The target is the sulfur reduction protein DsrE from a Candidatus Bathyarchaeota archaeon, possibly just one domain of it, and the binder is a nanobody. All structures and binding outcomes here come from prediction, and none has been measured.

Target sequence: MVKILIVISKPPSSRVVDGFYITLGIVGEVEVNIILIDDGVYCAIRGQKGLNMPSVEDCIYSLYPEARVYAYKSSLVSRGVEPIEIVEIVKTIDEDEALKLIRSSEVIINI

Starting nanobody: QVQLQESGGGLVQAGGSLRLSCAASGRTSRIKAMGWFRQAPGTEREFVAAIHWHLGNTYYADSVKGRFTISIDKAKNTVYLQMNSLKPEDTAVYYCAAAWIFSPTGGYDYWGQGTQVTVSS

This is the structural model for those sequences.
């Protein structure tokens, strides 16, 4: 099965939300995971609600368990985002873990 | 195709309790959420409770918090709604719902036929 890693480097926006929707559409047909880096880590902050549509948080819960969402620790620290502020099923990963995730992926898609 | 069958509705006096059940059958492997909604005559259907199928996280409408409990039995593909301290305002048709996308208050794909709950004063 093809291993896809989706890299999100931008904060929540309609384009980023569409990226989550596309991921939901392919999960279970391919092995797909999401890594949040730079401003993309703001997607992991809980309690952000969108009117009349599934929120980013809803999408993260809908991906479980077939796909995992990771947040780069360095990006969280540099932005002052504390672990208590992020969605509990998002795994915070360090540089070594992020490199392993990248190396194990066959396709990298930047959003 | 997912089919949902509610049971457990009925007439109960204020302060009493009821337990609703909803059995899911068919293609249940992709369900991410199950929930309960209710509709009284002349009103819009309103959210009551939801549960994440895999994680067990629960969500409740403010009007039922502390009185209602949603739970699941994954082996039976069944969701329950335990309703305690019932009030006349809880009178409604209760609908079971299931979804492929977890959004606690909306976006459910499959619905049951409903079960009447009547709370007399």
């Amino acid at each position: 099965m093809v291993k896809i890693l989706i890299v999100i480097s931008k904060p929540p926006s309609s384009r980023v939300v569409d990226g989550f929707y596309i991921t939901l559409g392919i999960v279970g047909e391919v092995e797909v995971n999401i890594i949040l880096i730079d401003d993309g880590v703001y997607c992991a902050i809980r309690g952000q609600k969108g009117l009349n549509m599934p929120s980013v948080e809803d999408c993260i819960y809908s991906l479980y368990p077939e796909a995992r969402v990771y947040a780069y620790k360095s990006s969280l620290v540099s932005r002052g985002v504390e672990p208590i502020e992020i969605v509990e099923i998002v795994k915070t990963i360090d540089e070594d873990e992020a490199l392993k995730l990248i190396r194990s992926s066959e396709v990298i898609i930047n959003i | 195709q997912v089919q949902l069958q509610e049971s457990g509705g009925g007439l109960v006096q204020a302060g009493g309790s009821l337990r609703l059940s909803c059995a899911a059958s068919g293609r249940t492997s992709r369900i991410k959420a199950m929930g309960w909604f209710r509709q009284a005559p002349g009103t819009e259907r309103e959210f009551v409770a939801a549960i994440h199928w895999h994680l067990g996280n629960t969500y409740y409408a403010d009007s039922v918090k502390g009185r209602f409990t949603i739970s699941i039995d994954k082996a039976k593909n069944t969701v329950y709604l335990q309703m305690n301290s019932l009030k006349p305002e809880d009178t409604a048709v209760y609908y079971c719902a299931a979804a492929w996308i977890f959004s606690p208050t909306g976006g459910y794909d499959y619905w049951g036929q409903g079960t009447q709950v009547t709370v007399s004063s």

Numbering runs sequentially along each chain, without an antibody scheme. In CDR1, the binder's Lys32 forms a salt bridge with the target's Glu66 and hydrogen-bonds to the backbone of target Ser62 and Tyr64. CDR2 gathers around the target's Tyr61 and Tyr64, while CDR3 reaches toward its Leu24, Pro54, Asp58, Tyr61 and Ser62.

Each design is built on, and compared with, the best so far, called the template. Replaced residues are always the binder's, and the residues they touch are the target's.

Ala33 has no steady contact, and Ser103 hydrogen-bonds to Asp58. What does Ala33→Val/Ser103→Tyr do to the interaction? It tightens it in the prediction, and this design becomes the template. Tyr103 lies against Asn52, Met53 and Pro54 and hydrogen-bonds to the Met53 backbone. Its ring probably covers a loop that serine cannot reach, though Val33, still out of contact, may contribute.

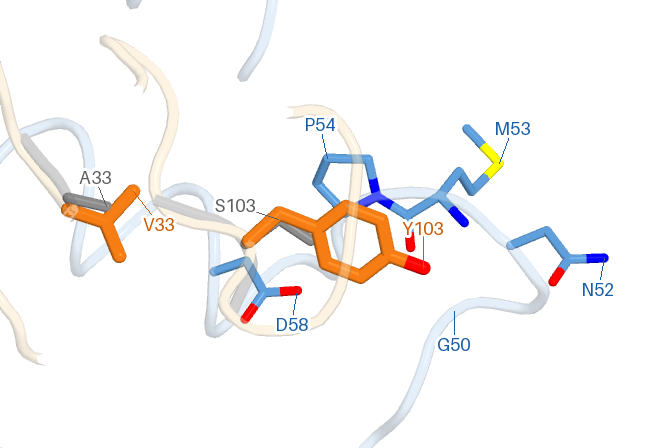
Ser103→Tyr and Ala33→Val with the target's Asn52, Met53, Pro54 and Asp58, showing old side chains in gray, new ones in orange and target residues in blue. Dashes in these pictures mark polar contacts in a single prediction; the description keeps to bonds found in a majority of the models.

Leu55 rests on Tyr61, Tyr64 and Ile89, and Ile101 on Leu24 and Pro54. Does Leu55→Phe/Ile101→Leu weaken the interaction? Yes, predicted binding falls sharply, and no reliable pose emerges. Both positions stay hydrophobic, so shape may be the problem.

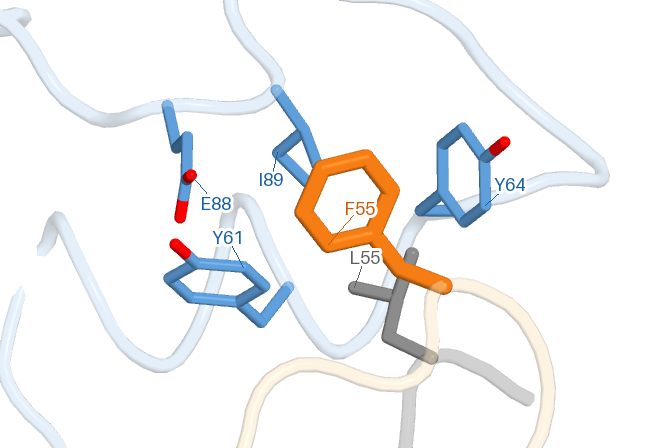
Leu55→Phe with the target's Tyr61, Tyr64 and Ile89.

Phe102 packs against Tyr61 and Ser62, with a backbone hydrogen bond to Ser62, while Tyr103 covers the Asn52–Pro54 loop. Does Phe102→His/Tyr103→Arg improve binding? No, it is predicted to bind worse. His102 keeps the same partners, and Arg103 hydrogen-bonds to the Leu51 and Asn52 backbone and touches Met53, Pro54 and Asp58. These more polar side chains may be costlier to bury.

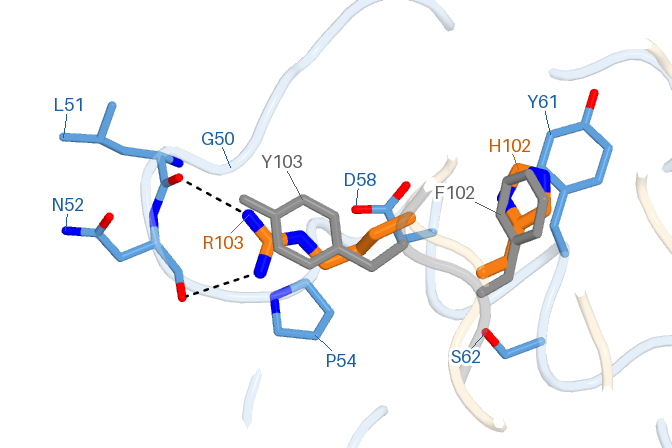
Tyr103→Arg and Phe102→His with the target's Leu51, Asn52, Asp58 and Tyr61.

His52 leans on Tyr61 and hydrogen-bonds to its backbone, as Tyr103 does with Met53. Would His52→Arg/Tyr103→Phe outcompete the template? No, it would be expected to lose badly, with no dependable placement. Arginine may be too long, and phenylalanine lacks tyrosine's hydrogen-bonding hydroxyl.

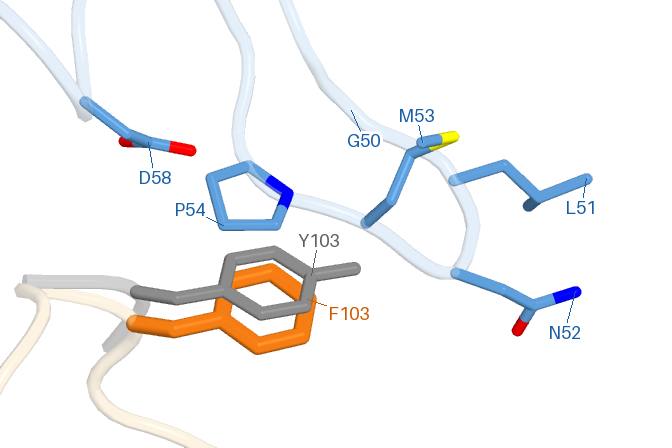
Tyr103→Phe with the target's Asn52, Met53 and Pro54.

Lys32 pairs with Glu66, and Tyr103 lies along the Met53 loop. Which way, if any, would Lys32→Asn/Tyr103→Val move binding? Steeply downward in the model, which finds no convincing pose. Losing the salt bridge and the ring together probably loosens both ends of the interface.

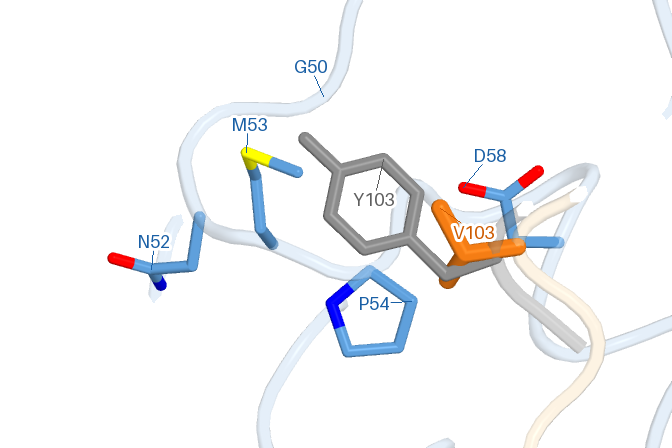
Tyr103→Val with the target's Asn52, Met53 and Pro54.

With Phe102 on Tyr61 and Ser62 and Tyr103 on the Met53 loop, what does Phe102→Tyr/Tyr103→Gly do? It greatly loosens the predicted interaction, leaving the pose uncertain. Glycine offers nothing to pack with and may make CDR3 too flexible.

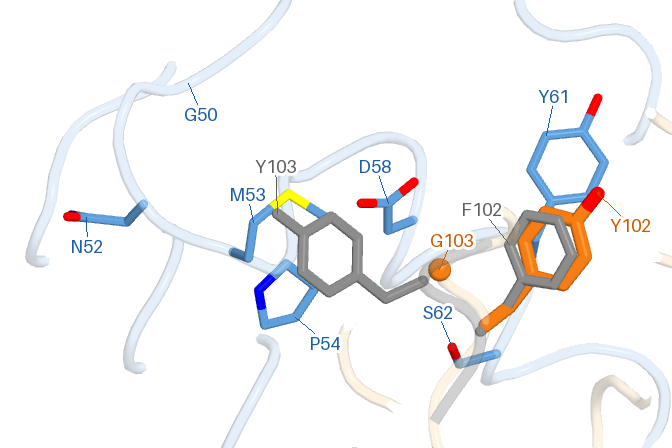
Phe102→Tyr and Tyr103→Gly with the target's Met53, Pro54, Tyr61 and Ser62.

Beside Phe102 and its contacts with Tyr61 and Ser62, Pro104 only grazes Asp58. Does Phe102→Tyr/Pro104→Ala weaken the interaction? Yes, the modelled interaction is weaker. Tyr102 keeps phenylalanine's contacts and Ala104 has no steady partner, so the cost may lie in the added hydroxyl or in losing proline's stiffness. Since a pose survives with Tyr102, Gly103 looks the likelier cause of the previous, larger drop.

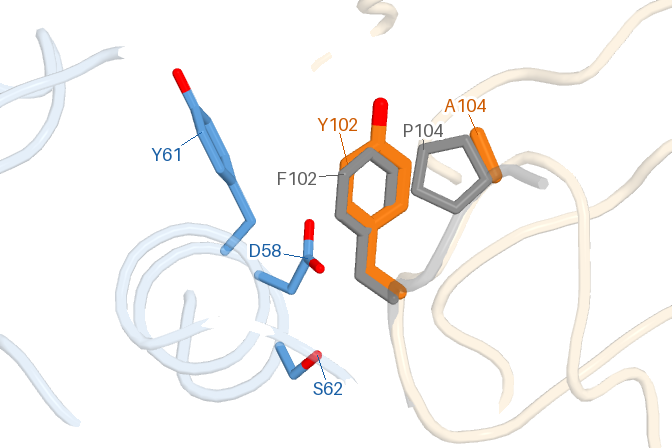
Phe102→Tyr and Pro104→Ala with the target's Asp58, Tyr61 and Ser62.

Leu55 touches Tyr61, Tyr64 and Ile89, whereas Ala99 has no regular partner. Does Leu55→Thr/Ala99→Ser make the binder bind better? Yes, predicted binding goes up, and this is the new template. Thr55 keeps both tyrosines but gives up Ile89, and Ser99 stays out of contact. The binder's Lys32 now also packs against Ser62, and its Phe102 against Asp58, so a smaller residue at 55 may let the loops settle closer.

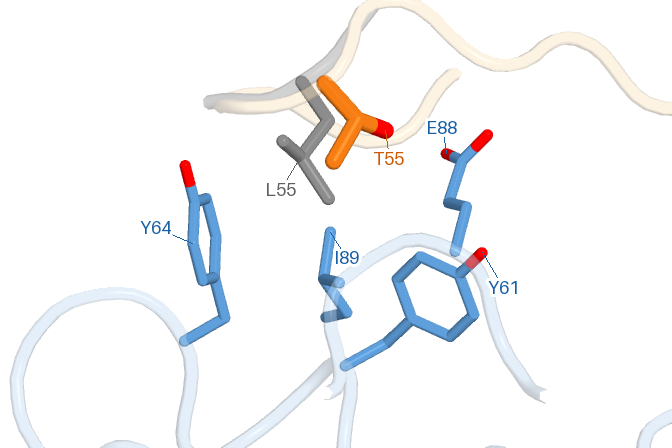
Leu55→Thr with the target's Tyr61, Tyr64 and Ile89.

Thr55 sits against Tyr61 and Tyr64, and Phe102 against Asp58, Tyr61 and Ser62. Would Thr55→Trp/Phe102→Asn outcompete the template? No, it is predicted to trail far behind, without a trustworthy pose. Tryptophan may crowd the tyrosines, while asparagine gives up the ring's broad surface.

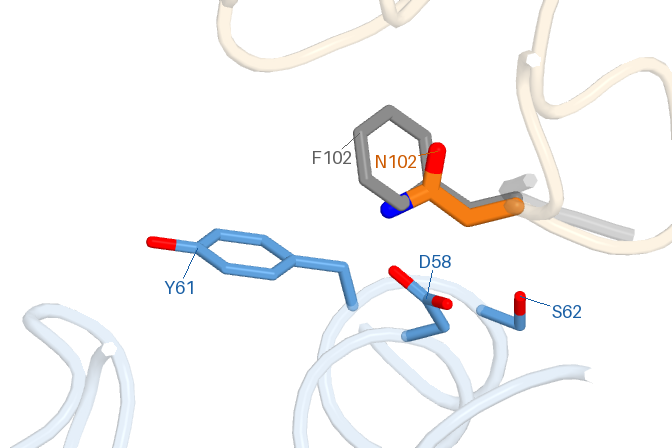
Phe102→Asn with the target's Asp58, Tyr61 and Ser62.

His54 rests on Tyr64 and Pro65, and Tyr103 on the Met53 loop. Where would His54→Tyr/Tyr103→Thr take binding? Far downward, by the prediction, and the binder's position is unresolved. Threonine is probably too short to cover the loop, and the larger ring at 54 may fit poorly.

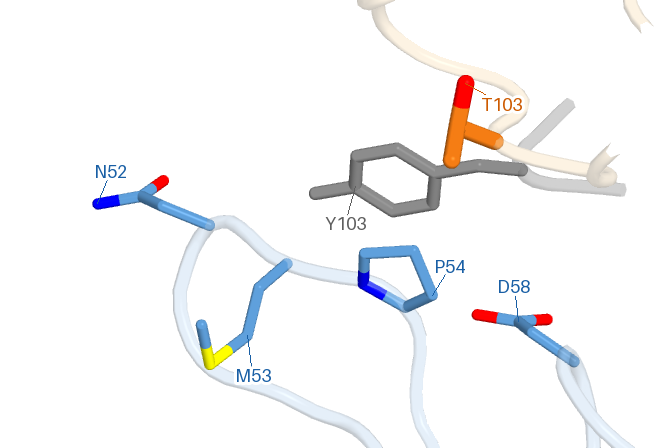
Tyr103→Thr, laid onto the template's pose, with the target's Asn52, Met53 and Pro54.

Asn57 hydrogen-bonds to Tyr61 and Glu88, and Tyr103 to the Met53 backbone. What does Asn57→Lys/Tyr103→Asn do to the interaction? The model has it loosening. Lys57 touches Tyr61 and gains a salt bridge with Glu88, but Asn103 merely brushes Met53 and Asp58, and the binder's Thr55 loses Tyr61. The new charge pair apparently cannot repay the lost packing.

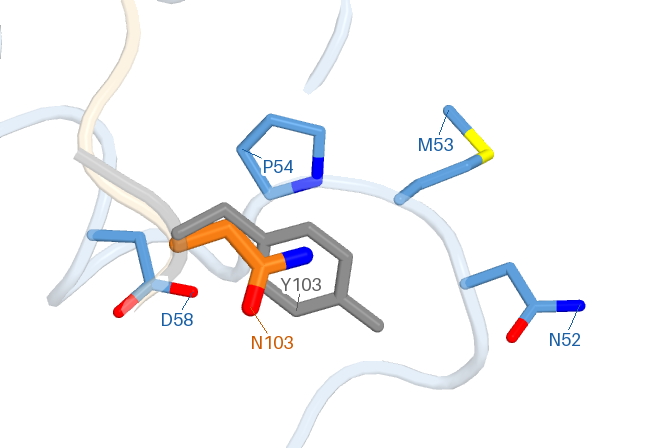
Tyr103→Asn with the target's Asn52, Met53, Pro54 and Asp58.

Phe102 and Tyr103 together span Asp58, Tyr61, Ser62 and the Met53 loop. Does Phe102→Arg/Tyr103→Phe weaken the interaction? Yes, severely in the prediction, with no credible pose. Arginine may suit the ring's site poorly despite nearby Asp58. Both designs with Phe103 fare badly, but neither tests it alone.

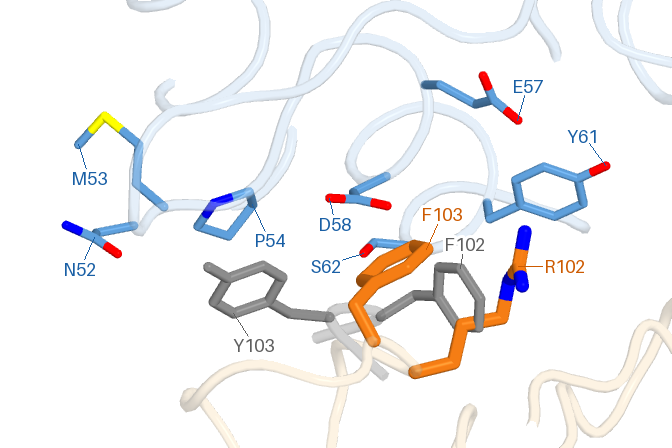
Tyr103→Phe and Phe102→Arg, laid onto the template's pose, with the target's Met53, Asp58 and Tyr61.

With Asn57 bonded to Tyr61 and Glu88 and Tyr103 to Met53, does Asn57→Lys/Tyr103→Lys improve binding? No, computed binding is worse. Lys57 again pairs with Glu88 but comes close to the like-charged Arg46. Lys103 hydrogen-bonds to the Leu51 and Asn52 backbone and touches Asp58, which the binder's Phe102 loses. Repulsion and thinner coverage of the loop could both contribute.

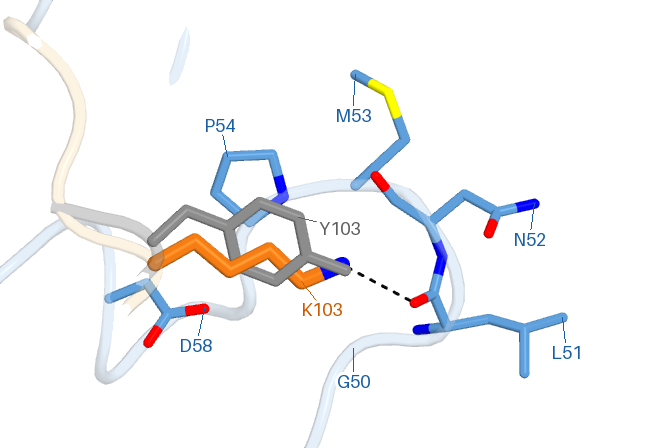
Tyr103→Lys with the target's Leu51, Asn52 and Asp58.

His54 contacts Tyr64 and Pro65, and Ile101 now touches only Leu24. Would His54→Trp/Ile101→Met outcompete the template? No, it would be expected to lose by a wide margin. Trp54 keeps the same partners and Met101 adds Pro54, but the binder's Tyr103 loses Asn52 and its hydrogen bond to Met53. The new side chains may nudge that tyrosine out of place.

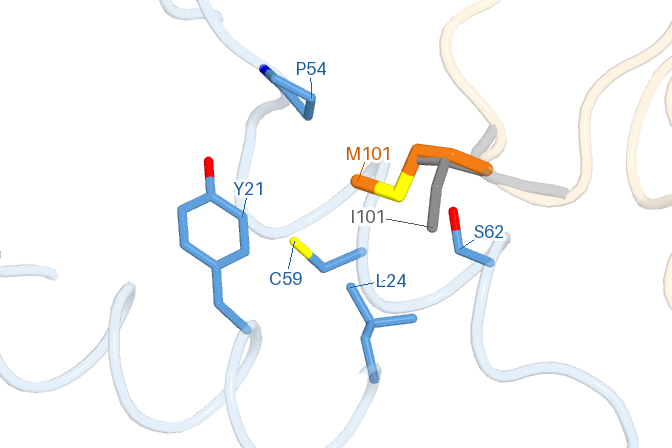
Ile101→Met with the target's Leu24 and Pro54.

Thr55 packs against Tyr61 and Tyr64, and Asn57 bonds to Tyr61 and Glu88. In what direction would Thr55→Gly/Asn57→Leu move binding? Downward in the model, and the pose shifts. Gly55 hardly reaches Tyr61 and Glu88, while Leu57 lies on Glu57 and Tyr61. The binder's His52 trades its hydrogen bond with Tyr61 for one with Asp58, its Lys32 loses the bond to Ser62, and its Phe102 leaves Tyr61. The original pair probably helps hold the binder in register.

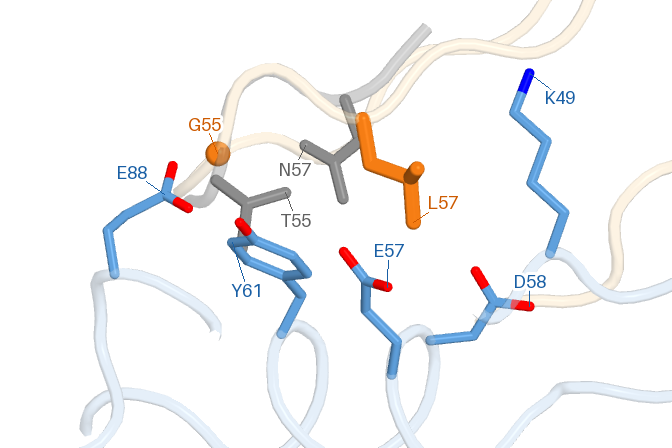
Asn57→Leu and Thr55→Gly, with the old binder laid onto the new pose, near the target's Glu57, Tyr61 and Glu88.

Taking the same pair, with its contacts to Tyr61, Tyr64 and Glu88, what does Thr55→Asp/Asn57→Gly do? Predicted binding loosens drastically, and no clear pose remains. Glycine forfeits asparagine's side-chain hydrogen bonds, and Glu88 may repel the aspartate.

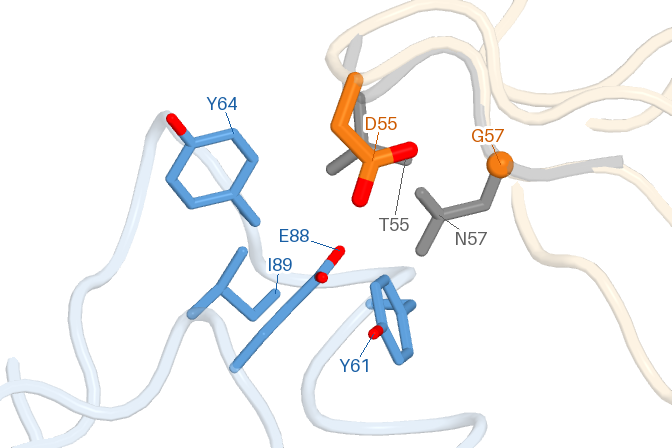
Thr55→Asp and Asn57→Gly, laid onto the template's pose, with the target's Tyr61, Tyr64 and Glu88.

Lys32 engages Ser62, Tyr64 and Glu66, and Phe102 covers Asp58, Tyr61 and Ser62. Does Lys32→Asp/Phe102→Lys weaken the interaction? Yes, greatly in the model, which cannot place the binder with confidence. Aspartate would face the like charge of Glu66, and lysine is probably a poor substitute for a flat ring.

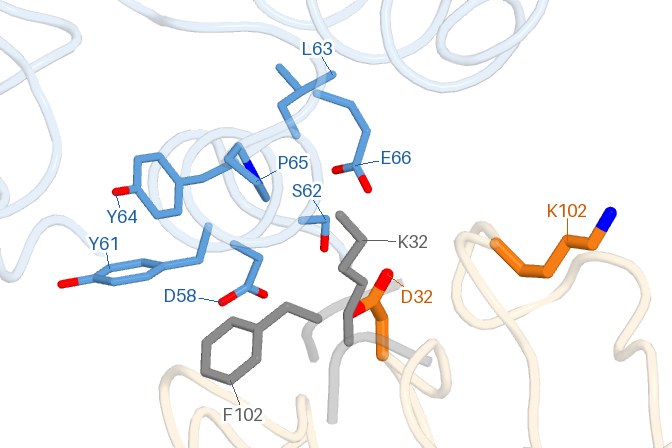
Lys32→Asp and Phe102→Lys with the target's Tyr61, Ser62 and Glu66.

Phe102 lies next to Asp58 and Tyr61, and Tyr103 along the Met53 loop. Does Phe102→Asp/Tyr103→Lys give better binding? No, it is predicted to be much worse, with no settled pose. An earlier design keeps a pose with Lys103, so suspicion falls on placing an acid beside Asp58.

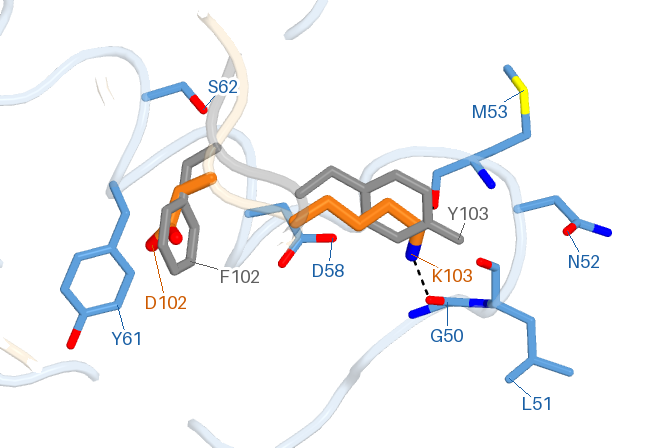
Tyr103→Lys and Phe102→Asp with the target's Asn52, Asp58 and Tyr61.

Neither Thr28 in CDR1 nor Trp100 in CDR3 steadily touches the target. Would Thr28→Val/Trp100→Phe outcompete the template? Yes, the prediction says it would, and both replacements are kept. Neither new residue makes a steady contact, so the contacts do not explain the gain.

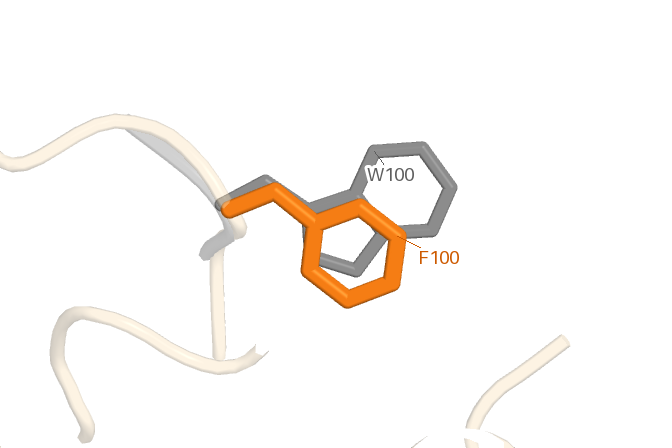
Trp100→Phe, with no target residue close enough to be drawn.

That design is the best overall, carrying Thr28→Val/Ala33→Val/Leu55→Thr/Ala99→Ser/Trp100→Phe/Ser103→Tyr. It is predicted to bind far better than the start, although confidence in its interface is only moderate.

Final sequence: QVQLQESGGGLVQAGGSLRLSCAASGRVSRIKVMGWFRQAPGTEREFVAAIHWHTGNTYYADSVKGRFTISIDKAKNTVYLQMNSLKPEDTAVYYCAASFIFYPTGGYDYWGQGTQVTVSS

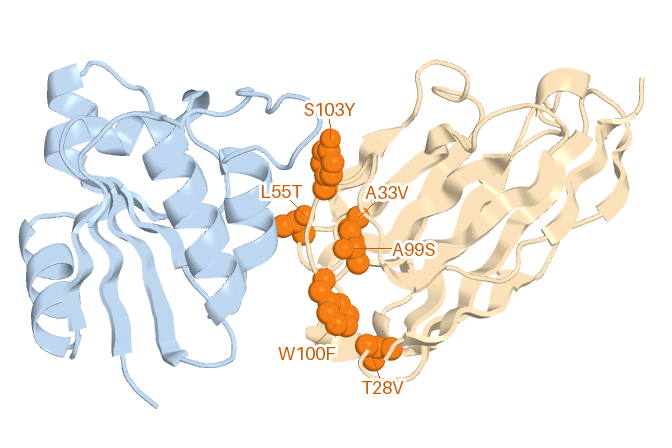
The final complex, with the target pale blue, the binder pale orange and side chains that differ from the start as orange spheres.

What does this target want from a binder? The predictions favor two aromatic rings in CDR3: phenylalanine at 102 against the target's Asp58, Tyr61 and Ser62, and tyrosine at 103 to cover its Asn52–Pro54 loop and bond to the backbone. They favor lysine at 32 opposite the target's Glu66. In CDR2 they favor histidines at 52 and 54 and a compact threonine at 55 around the target's Tyr61 and Tyr64, with asparagine at 57 bonding to its Tyr61 and Glu88.

They disfavor bulkier residues at 52, 54 and 55, acids near the target's Asp58, Glu66 or Glu88, and trading either CDR3 ring for a small or charged side chain, even one that adds hydrogen bonds. Because every design changes two positions at once, each single-position preference remains an inference.